# Substitutions in a nanobody directed at Ala-tRNA(Pro) hydrolase

Target, Ala-tRNA(Pro) hydrolase from Gammaproteobacteria: MEALLSRLGIAFNKVEHPPLPDCQAADRFGLARPGQRIKNLFLRDNYGRQHILLLTTPDKQVDLKALSRQSGLSRLGFASAERLERYLGVAPGAVSLLALAQAPQGTVALWIDEALWQGQDFQCHPLVSHQTLVIPKTGVERFCDHLGIIPKVLAVPSR

Starting binder, a nanobody (VHH) of 117 residues: QVQLVESGGGLVQAGGSLRLSCAASGITVSANNMAWYRQDPGKQRALVARILSKGSAFYDDSVKGRFTISRDNAKNTVHLQMNSLKPEDTAVYYCNAFDLKTLEKYWGQGTQVTVSS

Here is the predicted structure of the unmutated complex.
């Protein structure tokens, strides 16, 4: 039971599905479900001092070099599985927006591709089940507000 | 109702050891993510060590090789073995639990660790 979401008054729907063994299977199944699918990318700056959870559209091939220049940050790269597990407590294939609830305060920034943010409902995985939660945009906003995270909505460059 | 009760803190000379314990009720330590944090005066709590439900453990660089996080699932308890203690390890240490189903975080009361030179 996602007691935090209920306590925050966030409406959501659960969608049952069989276990999905990889991102391709999850992608194909997600096309049959309501709500916008999310691709989660966990990034770090060149020195590993800042970490960013970037939410984008599933098919976008993100240009990290262009994103770095656009954002005025040091060269962005993908964070290791170890960093993902350390800060978000999940394995690379299990990343979810909901994992931000575990991040130590002030350690992970949230960036959202404006192409993704045009949607009104979003598919998020619970951390320990084979269900998908469909969460409205206002629910994502309340979740972020609870965590003290101000999402940065930006145009995410593609290759 | 989730409760986390820390014990094992105290005063110890540099080079010594302490074993912190966190007895949990209302949450299953083996099914969730557990951690130890420290807090220095005027600062935010900082992660020291984390153990994931699957058993993987992670450490802050300053304590790696000296501290070991572990759990006793039968007693529903998490431990932090602190060896080769240094004066800079002096802090209040907090047990933390993250419930993977509910997404709720829980904290213990904290236990003082003081390392004298």
């Amino acid at each position: 039971m996602e007691a935090l979401l209920s306590r925050l008054g966030i409406a959501f729907n659960k969608v049952e599905h069989p276990p999905l063994p990889d991102c391709q299977a999850a992608d194909r199944f997600g096309l049959a479900r309501p709500g916008q699918r999310i691709k989660n990318l966990f990034l770090r700056d060149n020195y590993g001092r800042q970490h960013i959870l970037l939410l984008t559209t599933p098919d976008k091939q993100v240009d990290l070099k262009a994103l770095s220049r656009q954002s005025g940050l040091s060269r962005l790269g993908f964070a290791s599985a170890e960093r993902l597990e350390r800060y978000l407590g999940v394995a690379p294939g299990a990343v979810s927006l909901l994992a931000l609830a575990q991040a130590p305060q002030g350690t992970v920034a949230l960036w959202i591709d404006e192409a993704l943010w045009q949607g009104q409902d979003f598919q998020c995985h619970p951390l320990v089940s084979h269900q998908t939660l469909v969460i409205p945009k206002t629910g994502v906003e309340r979740f972020c507000d609870h965590l003290g995270i101000i999402p940065k909505v930006l145009a995410v460059p593609s290759r | 109702q989730v409760q986390l009760v820390e014990s094992g803190g105290g005063l110890v000379q540099a080079g010594g050891s302490l074993r912190l314990s966190c007895a949990a009720s209302g949450i299953t330590v083996s099914a969730n993510n557990m951690a130890w944090y420290r807090q220095d005066p005027g600062k935010q709590r900082a992660l020291v060590a984390r153990i994931l439900s699957k058993g993987s453990a992670f450490y802050d660089d300053s304590v790696k090789g000296r501290f070991t996080i572990s759990r006793d699932n039968a007693k529903n308890t998490v431990h932090l073995q602190m060896n080769s203690l240094k004066p800079e390890d002096t802090a209040v240490y907090y047990c933390n639990a993250f419930d993977l189903k509910t997404l709720e975080k829980y904290w213990g009361q904290g236990t003082q660790v003081t390392v004298s030179s």

The site has a hydrophobic side and a polar side. On the first, the binder's CDR3 lies against the target's helical residues Leu4, Leu5, Leu98 and Ala101 and its loop residues Leu127 and Val128. On the second, CDR2 meets a target helix bearing Glu82, Glu85 and Arg86, while CDR1 reaches target Gly89 and Gln102. Numbering is sequential along each chain and follows no antibody scheme.

Each reported effect rests on the assessment of a predicted interface, so structures and outcomes alike are computed, not measured. Every variant is built on and compared with the current lead, initially the starting binder.

## 1. Thr102 to Met

In this model, changing CDR3 Thr102 to Met appears to leave the nanobody worse at binding the target. Both residues rest against target Ala3, but with methionine the backbone-to-backbone hydrogen bond to target Leu4 disappears, as does the packing of binder Glu104 on that leucine. The β-branched threonine may favor the extended backbone this pairing needs, and it is retained.

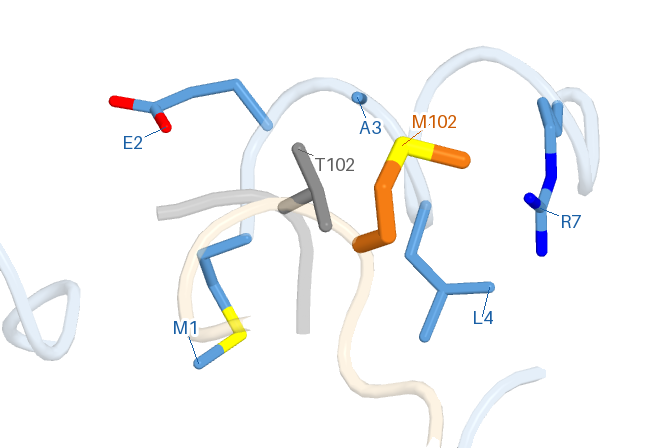
Binder Thr102 (gray) to Met (orange), with target residues including Ala3, Leu4 and Arg7 in blue. Here and below, any dashes link polar atoms that lie close in one sampled model; a bond that most other predictions lack is treated as absent in the text.

## 2. Arg50 to Tyr and Phe98 to Tyr

The variant combining Arg50 to Tyr in CDR2 with Phe98 to Tyr in CDR3 is predicted to reduce affinity sharply. In the current lead, Arg50 hydrogen-bonds to the backbone of target Arg86, and Phe98 lies against target Ala101, Gln102 and Leu127. The variant cannot be placed reliably on the target, so its contacts are unknown and neither substitution can be singled out. Both are dropped.

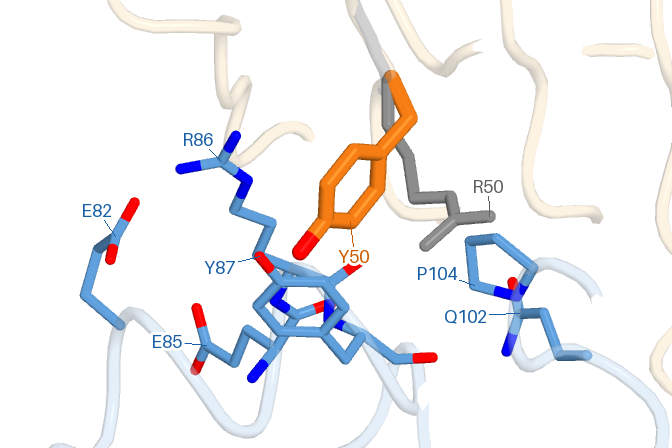
Binder Arg50 to Tyr, superimposed on the earlier design's pose, with target Glu85, Arg86 and Gln102.

## 3. Leu100 to Val and Leu103 to Phe

Leu100 to Val with Leu103 to Phe, both in CDR3, gives a worse predicted binder. The shorter valine loses hold of target Leu127 and Val128. Phenylalanine keeps target Leu98 and Leu127 but exchanges Leu4 and Leu5 for Met1 and Ala101. Elsewhere, binder Asn33 and Asp60 lose their bonds to target Gly89 and Arg86, respectively. Since both replacements are hydrophobic, shape probably matters here, although their effects cannot be separated. Both leucines stay.

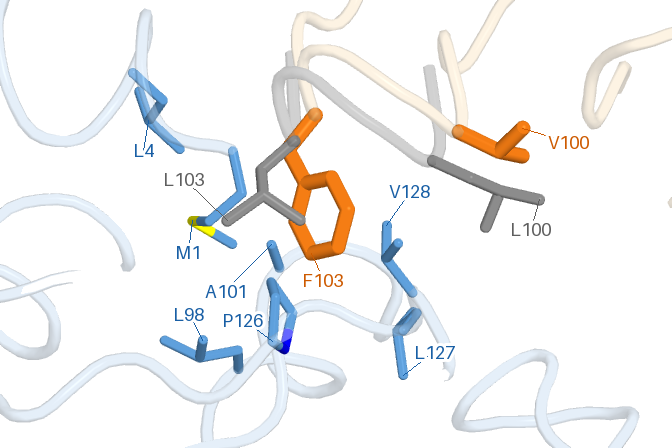
Binder Leu100 to Val and Leu103 to Phe, with target Met1, Leu4, Leu98, Leu127 and Val128.

## 4. Ser56 to Lys

Set against the current lead, the CDR2 variant Ser56 to Lys is predicted to outperform it. Serine only grazes target Glu85, whereas lysine lies along it and forms a salt bridge, so length and complementary charge offer a plausible explanation. Binder Asp61 also gains a salt bridge with target Arg86, and binder Leu103 a contact with target Glu2. This variant becomes the current lead.

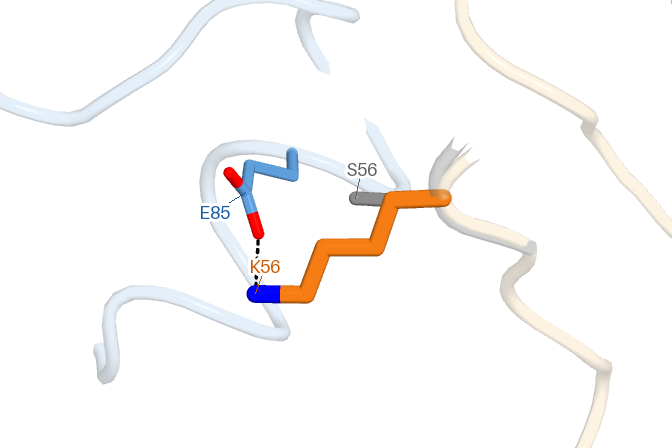
Binder Ser56 to Lys, with target Glu85.

## 5. Thr28 to Ile

Our model suggests that Thr28 to Ile, in CDR1, hinders recognition of the target. Neither residue makes a persistent contact with it. A salt bridge between binder Lys64 and target Glu82 is lost elsewhere, but nothing at the substituted position explains the result. Thr28 is kept.

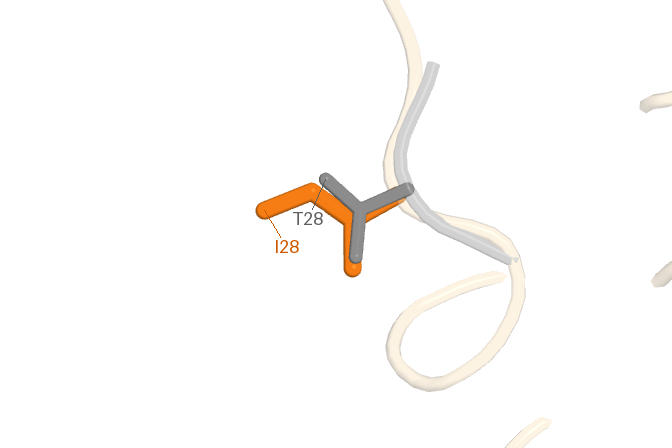
Binder Thr28 to Ile, with no target residue near enough to draw.

## 6. Val29 to Phe and Lys54 to Ser

The form carrying Val29 to Phe in CDR1 and Lys54 to Ser in CDR2 is expected to bind better than the current lead. Neither position holds the target steadily before or after, as Lys54 has already lost the salt bridge it makes with target Glu85 in the starting design.

Binder Asn33 and Arg50 now pack against target Gln102, and Arg50 also hydrogen-bonds to it, while binder Leu52, Asp60 and Lys64 give up contacts with the charged helix. The gain may thus be indirect, and it belongs to the pair. Both substitutions are carried forward.

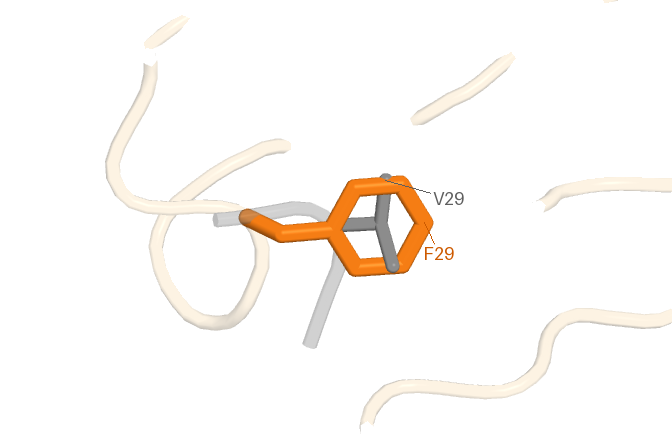
Binder Val29 to Phe, with no target residue within drawing range.

## 7. Phe58 to Ala

In this model, Phe58 to Ala in CDR2 appears to improve binding. The phenyl ring spans target Glu82, Glu85 and Arg86. Alanine keeps the latter two, while binder Leu47 gains contact with target Arg86 and binder Leu52 returns to target Glu85. Removing bulk may let these neighbors settle against the helix. Ala58 joins the current lead.

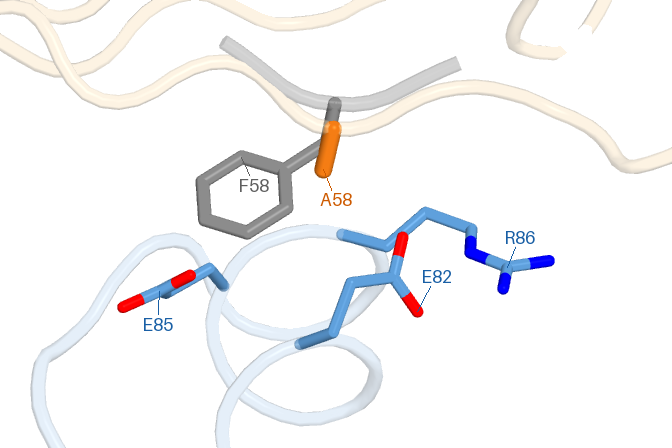
Binder Phe58 to Ala, with target Glu82, Glu85 and Arg86.

## 8. Arg50 to Lys

For the modelled complex, Arg50 to Lys is a roughly affinity-neutral change. Arginine hydrogen-bonds to the backbone of target Glu85, Arg86 and Gln102. Lysine still bonds to Arg86 and Gln102, although binder Ala58 slips off target Glu85. Either long, positively charged donor seems able to serve here. The current lead keeps arginine.

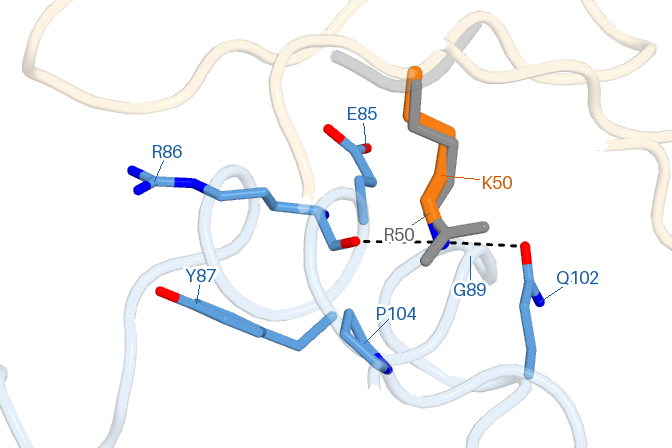
Binder Arg50 to Lys, with target Glu85, Arg86 and Gln102.

## 9. Lys101 to Ile

Lys101 to Ile, in CDR3, brings no appreciable change in predicted binding. Isoleucine preserves the lysine's contact with target Val128 and adds one with target Met1. Extra packing against a chain terminus, which is often mobile, may be worth little. The substitution is not adopted.

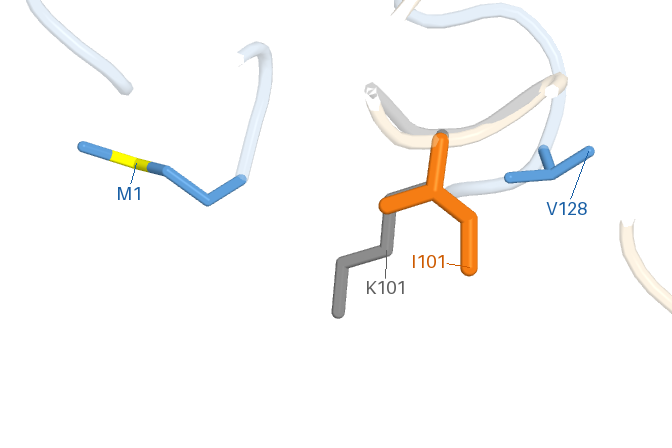
Binder Lys101 to Ile, with target Met1 and Val128.

## 10. Arg50 to Gly

Set against the current lead, Arg50 to Gly is predicted to fall far short. Glycine has no side chain to reach the backbone of target Glu85, Arg86 and Gln102. Binder Gln44, Ala58 and Tyr59 also lose contacts, and new bonds from binder Lys105 to the backbone of target Gln102 and Ala103 do not compensate. Given the tolerance of lysine, position 50 appears to need a long hydrogen-bond donor. Arg50 remains.

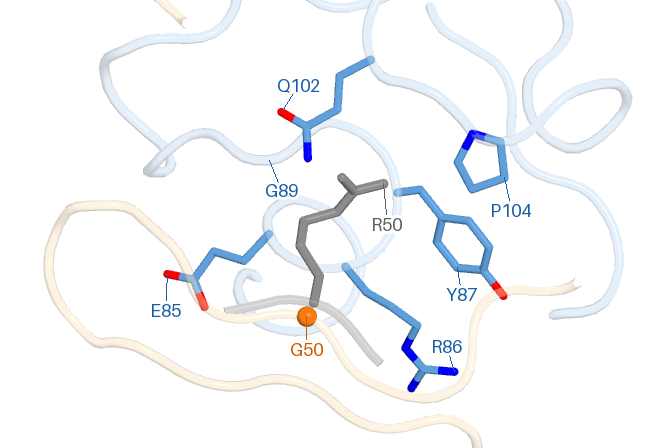
Binder Arg50 to Gly, with target Glu85, Arg86 and Gln102.

## 11. Tyr59 to Phe

Our model suggests that Tyr59 to Phe, in CDR2, has little effect on recognition. Tyrosine bonds to target Arg86 through its own backbone, and phenylalanine does likewise while adding target Glu82. A main-chain interaction should not depend on the ring hydroxyl, which probably explains the tolerance. Tyr59 stays.

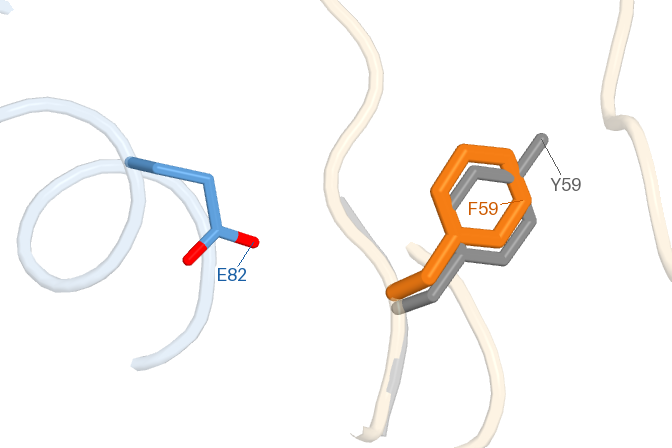
Binder Tyr59 to Phe, with target Glu82.

## 12. Phe98 to Lys and Leu103 to Ser

The CDR3 form with Phe98 to Lys and Leu103 to Ser performs far worse in the prediction than the current lead. Lysine finds the backbone of target Gln102 and Ala103 but abandons Ala101 and Leu127. Serine merely brushes the surface, where leucine nestles among target Glu2, Leu4, Leu5, Leu98 and Leu127. Other contacts rearrange, and binder Lys56 loses its salt bridge. Stripping nonpolar cover from the hydrophobic patch is the likely cause, though each substitution's share is unknown. Neither is kept.

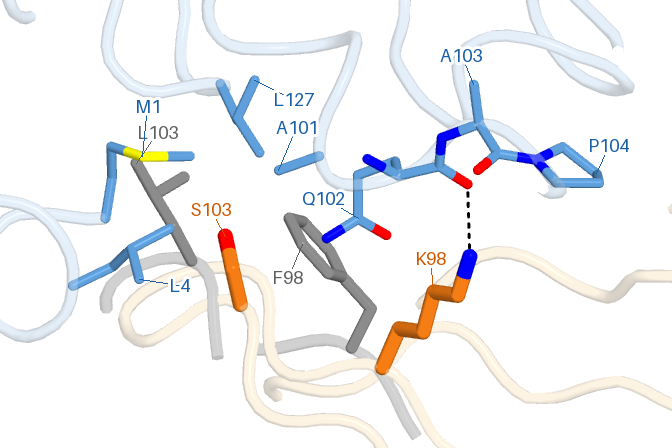
Binder Phe98 to Lys and Leu103 to Ser, with target Leu4, Ala101, Gln102 and Leu127.

## 13. Lys105 to Arg

In this model, Lys105 to Arg in CDR3 leaves the nanobody no better or worse at binding. Both side chains lie against target Gln102, and the hydrogen bond to the target backbone moves from Ala101 to Ala103. One cationic donor apparently replaces another in an even exchange. The current lead is unchanged.

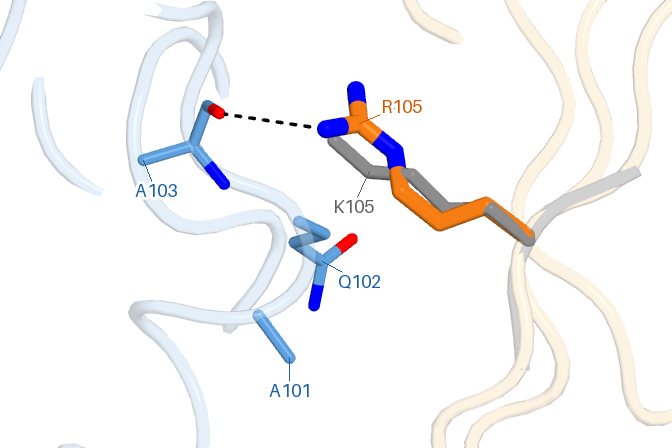
Binder Lys105 to Arg, with target Ala101, Gln102 and Ala103.

## 14. Lys56 to Ser

The reversion of Lys56 to Ser is computed to be about neutral for affinity. The salt bridge with target Glu85 gives way to a hydrogen bond, whereas the starting design's serine hardly reaches that residue. The substitutions accepted since variant 4 may have positioned CDR2 so that a short donor suffices, which would make lysine's earlier advantage dependent on context. Lys56 is retained.

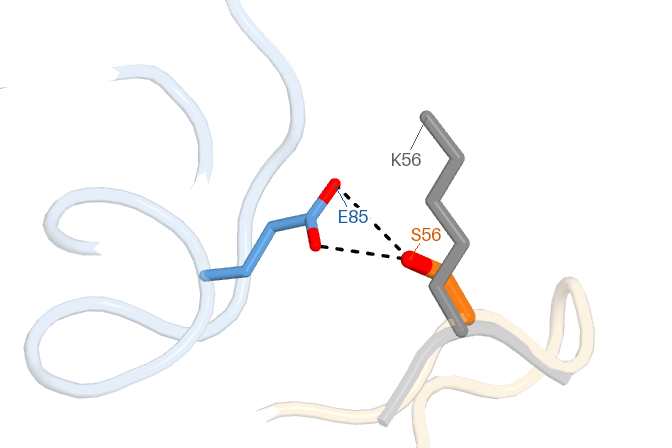
Binder Lys56 to Ser, with target Glu85.

## 15. Lys101 to Glu

Lys101 to Glu yields essentially the same predicted binding. Glutamate keeps the contact with target Val128 and also rests on target Met1, hydrogen-bonding to its backbone. With positive, nonpolar and negative side chains faring alike, this position seems indifferent to charge. Lys101 stays.

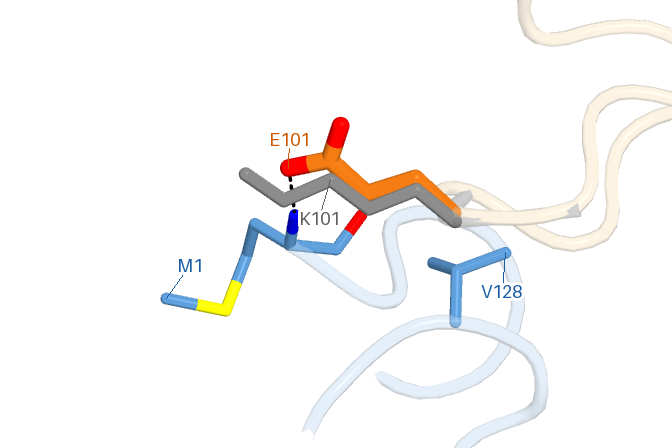
Binder Lys101 to Glu, with target Met1 and Val128.

## 16. Phe98 to Leu

Compared with the current lead, Phe98 to Leu is predicted to underperform by a wide margin. Leucine still touches target Gln102 but no longer Ala101 or Leu127. Binder Tyr37 and Glu104 also lose their packing on target Pro104 and Leu4, respectively. This variant isolates position 98 and suggests that hydrophobicity alone is insufficient: the broad phenyl ring may be needed to bridge the target's helix and loop. Phe98 is kept.

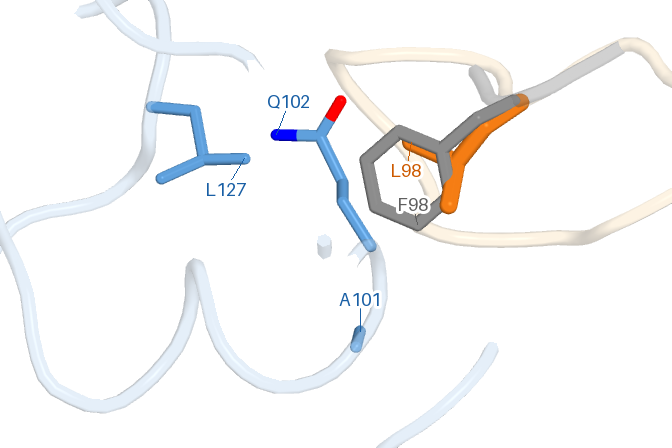
Binder Phe98 to Leu, with target Ala101, Gln102 and Leu127.

## 17. Lys105 to Thr

Our model suggests that Lys105 to Thr leaves recognition much as it is. Threonine gives up the hydrogen bond to target Ala101 and the packing on Gln102, retaining only a glancing contact with Ala101. The salt bridge from binder Lys56 to target Glu85 also lapses. These interactions seem dispensable in this background, consistent with variant 14. Threonine is not carried forward.

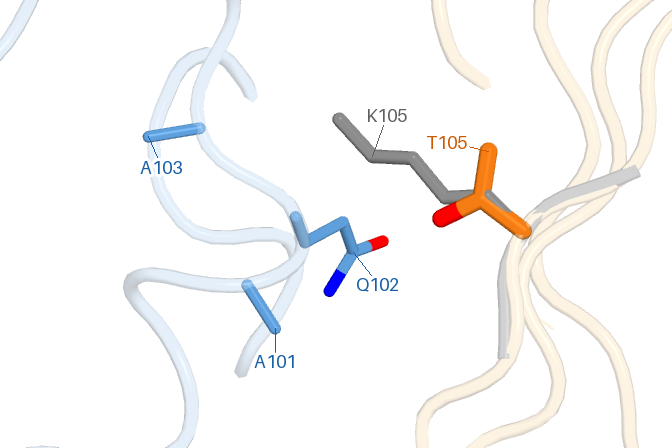
Binder Lys105 to Thr, with target Ala101, Gln102 and Ala103.

## 18. Asn33 to Trp and Lys105 to Ala

The form combining Asn33 to Trp in CDR1 with Lys105 to Ala is expected to bind far worse than the current lead. No dependable binding arrangement emerges, so only the old contacts can be interpreted. Asn33 hydrogen-bonds to target Gln102 and the backbone of target Gly89, where a bulky indole may not fit. The tolerance of threonine at position 105 points toward tryptophan as the cause, but no variant isolates it. Both substitutions are dropped.

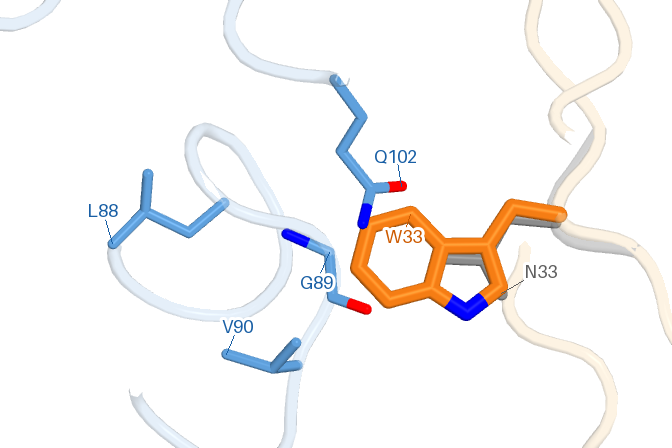
Binder Asn33 to Trp, superimposed on the earlier design's pose, with target Leu88, Gly89, Val90 and Gln102.

## The best design and what the target favors

The best design overall is variant 7: QVQLVESGGGLVQAGGSLRLSCAASGITFSANNMAWYRQDPGKQRALVARILSSGKAAYDDSVKGRFTISRDNAKNTVHLQMNSLKPEDTAVYYCNAFDLKTLEKYWGQGTQVTVSS

It carries Val29 to Phe, Lys54 to Ser, Ser56 to Lys and Phe58 to Ala. It is predicted to bind far better than the starting design, and its interface is modelled with confidence.

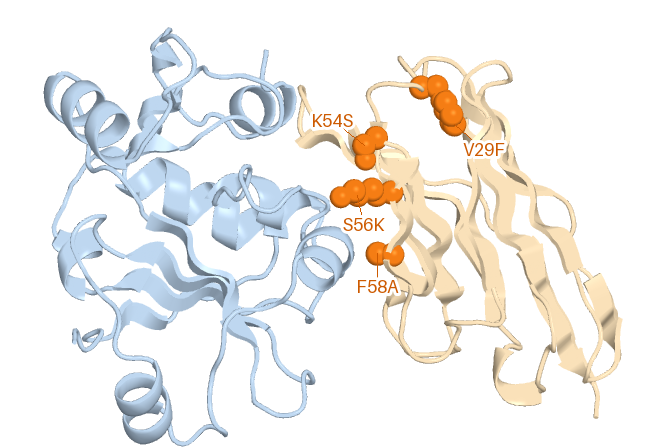
The whole final complex, with the target pale blue, the binder pale orange and side chains that differ from the start as orange spheres.

On the hydrophobic side, the predictions favor phenylalanine at binder position 98, spanning target Ala101, Gln102 and Leu127. They also favor leucines at binder positions 100 and 103, though that evidence comes from paired substitutions, and threonine at 102, whose backbone pairs with that of target Leu4.

On the polar side, they favor a long cationic donor, arginine or lysine, at binder position 50, reaching target Arg86 and Gln102. A small side chain suits binder position 58, and either lysine or serine at 56 can engage target Glu85 in the final background. Binder Asn33 is probably worth preserving, and Phe29 with Ser54 is favored as a pair despite making no steady contact. Binder positions 101 and 105 accept varied chemistry, and 59 can lose its hydroxyl, all without predicted gain.

The clearest changes to avoid in the binder are removing the side chain at 50 and replacing the ring at 98 with leucine. Met102 and Ile28 are also disfavored. With less certainty about the individual substitutions, the predictions further argue against polar residues at 98 and 103 and a bulky residue at 33.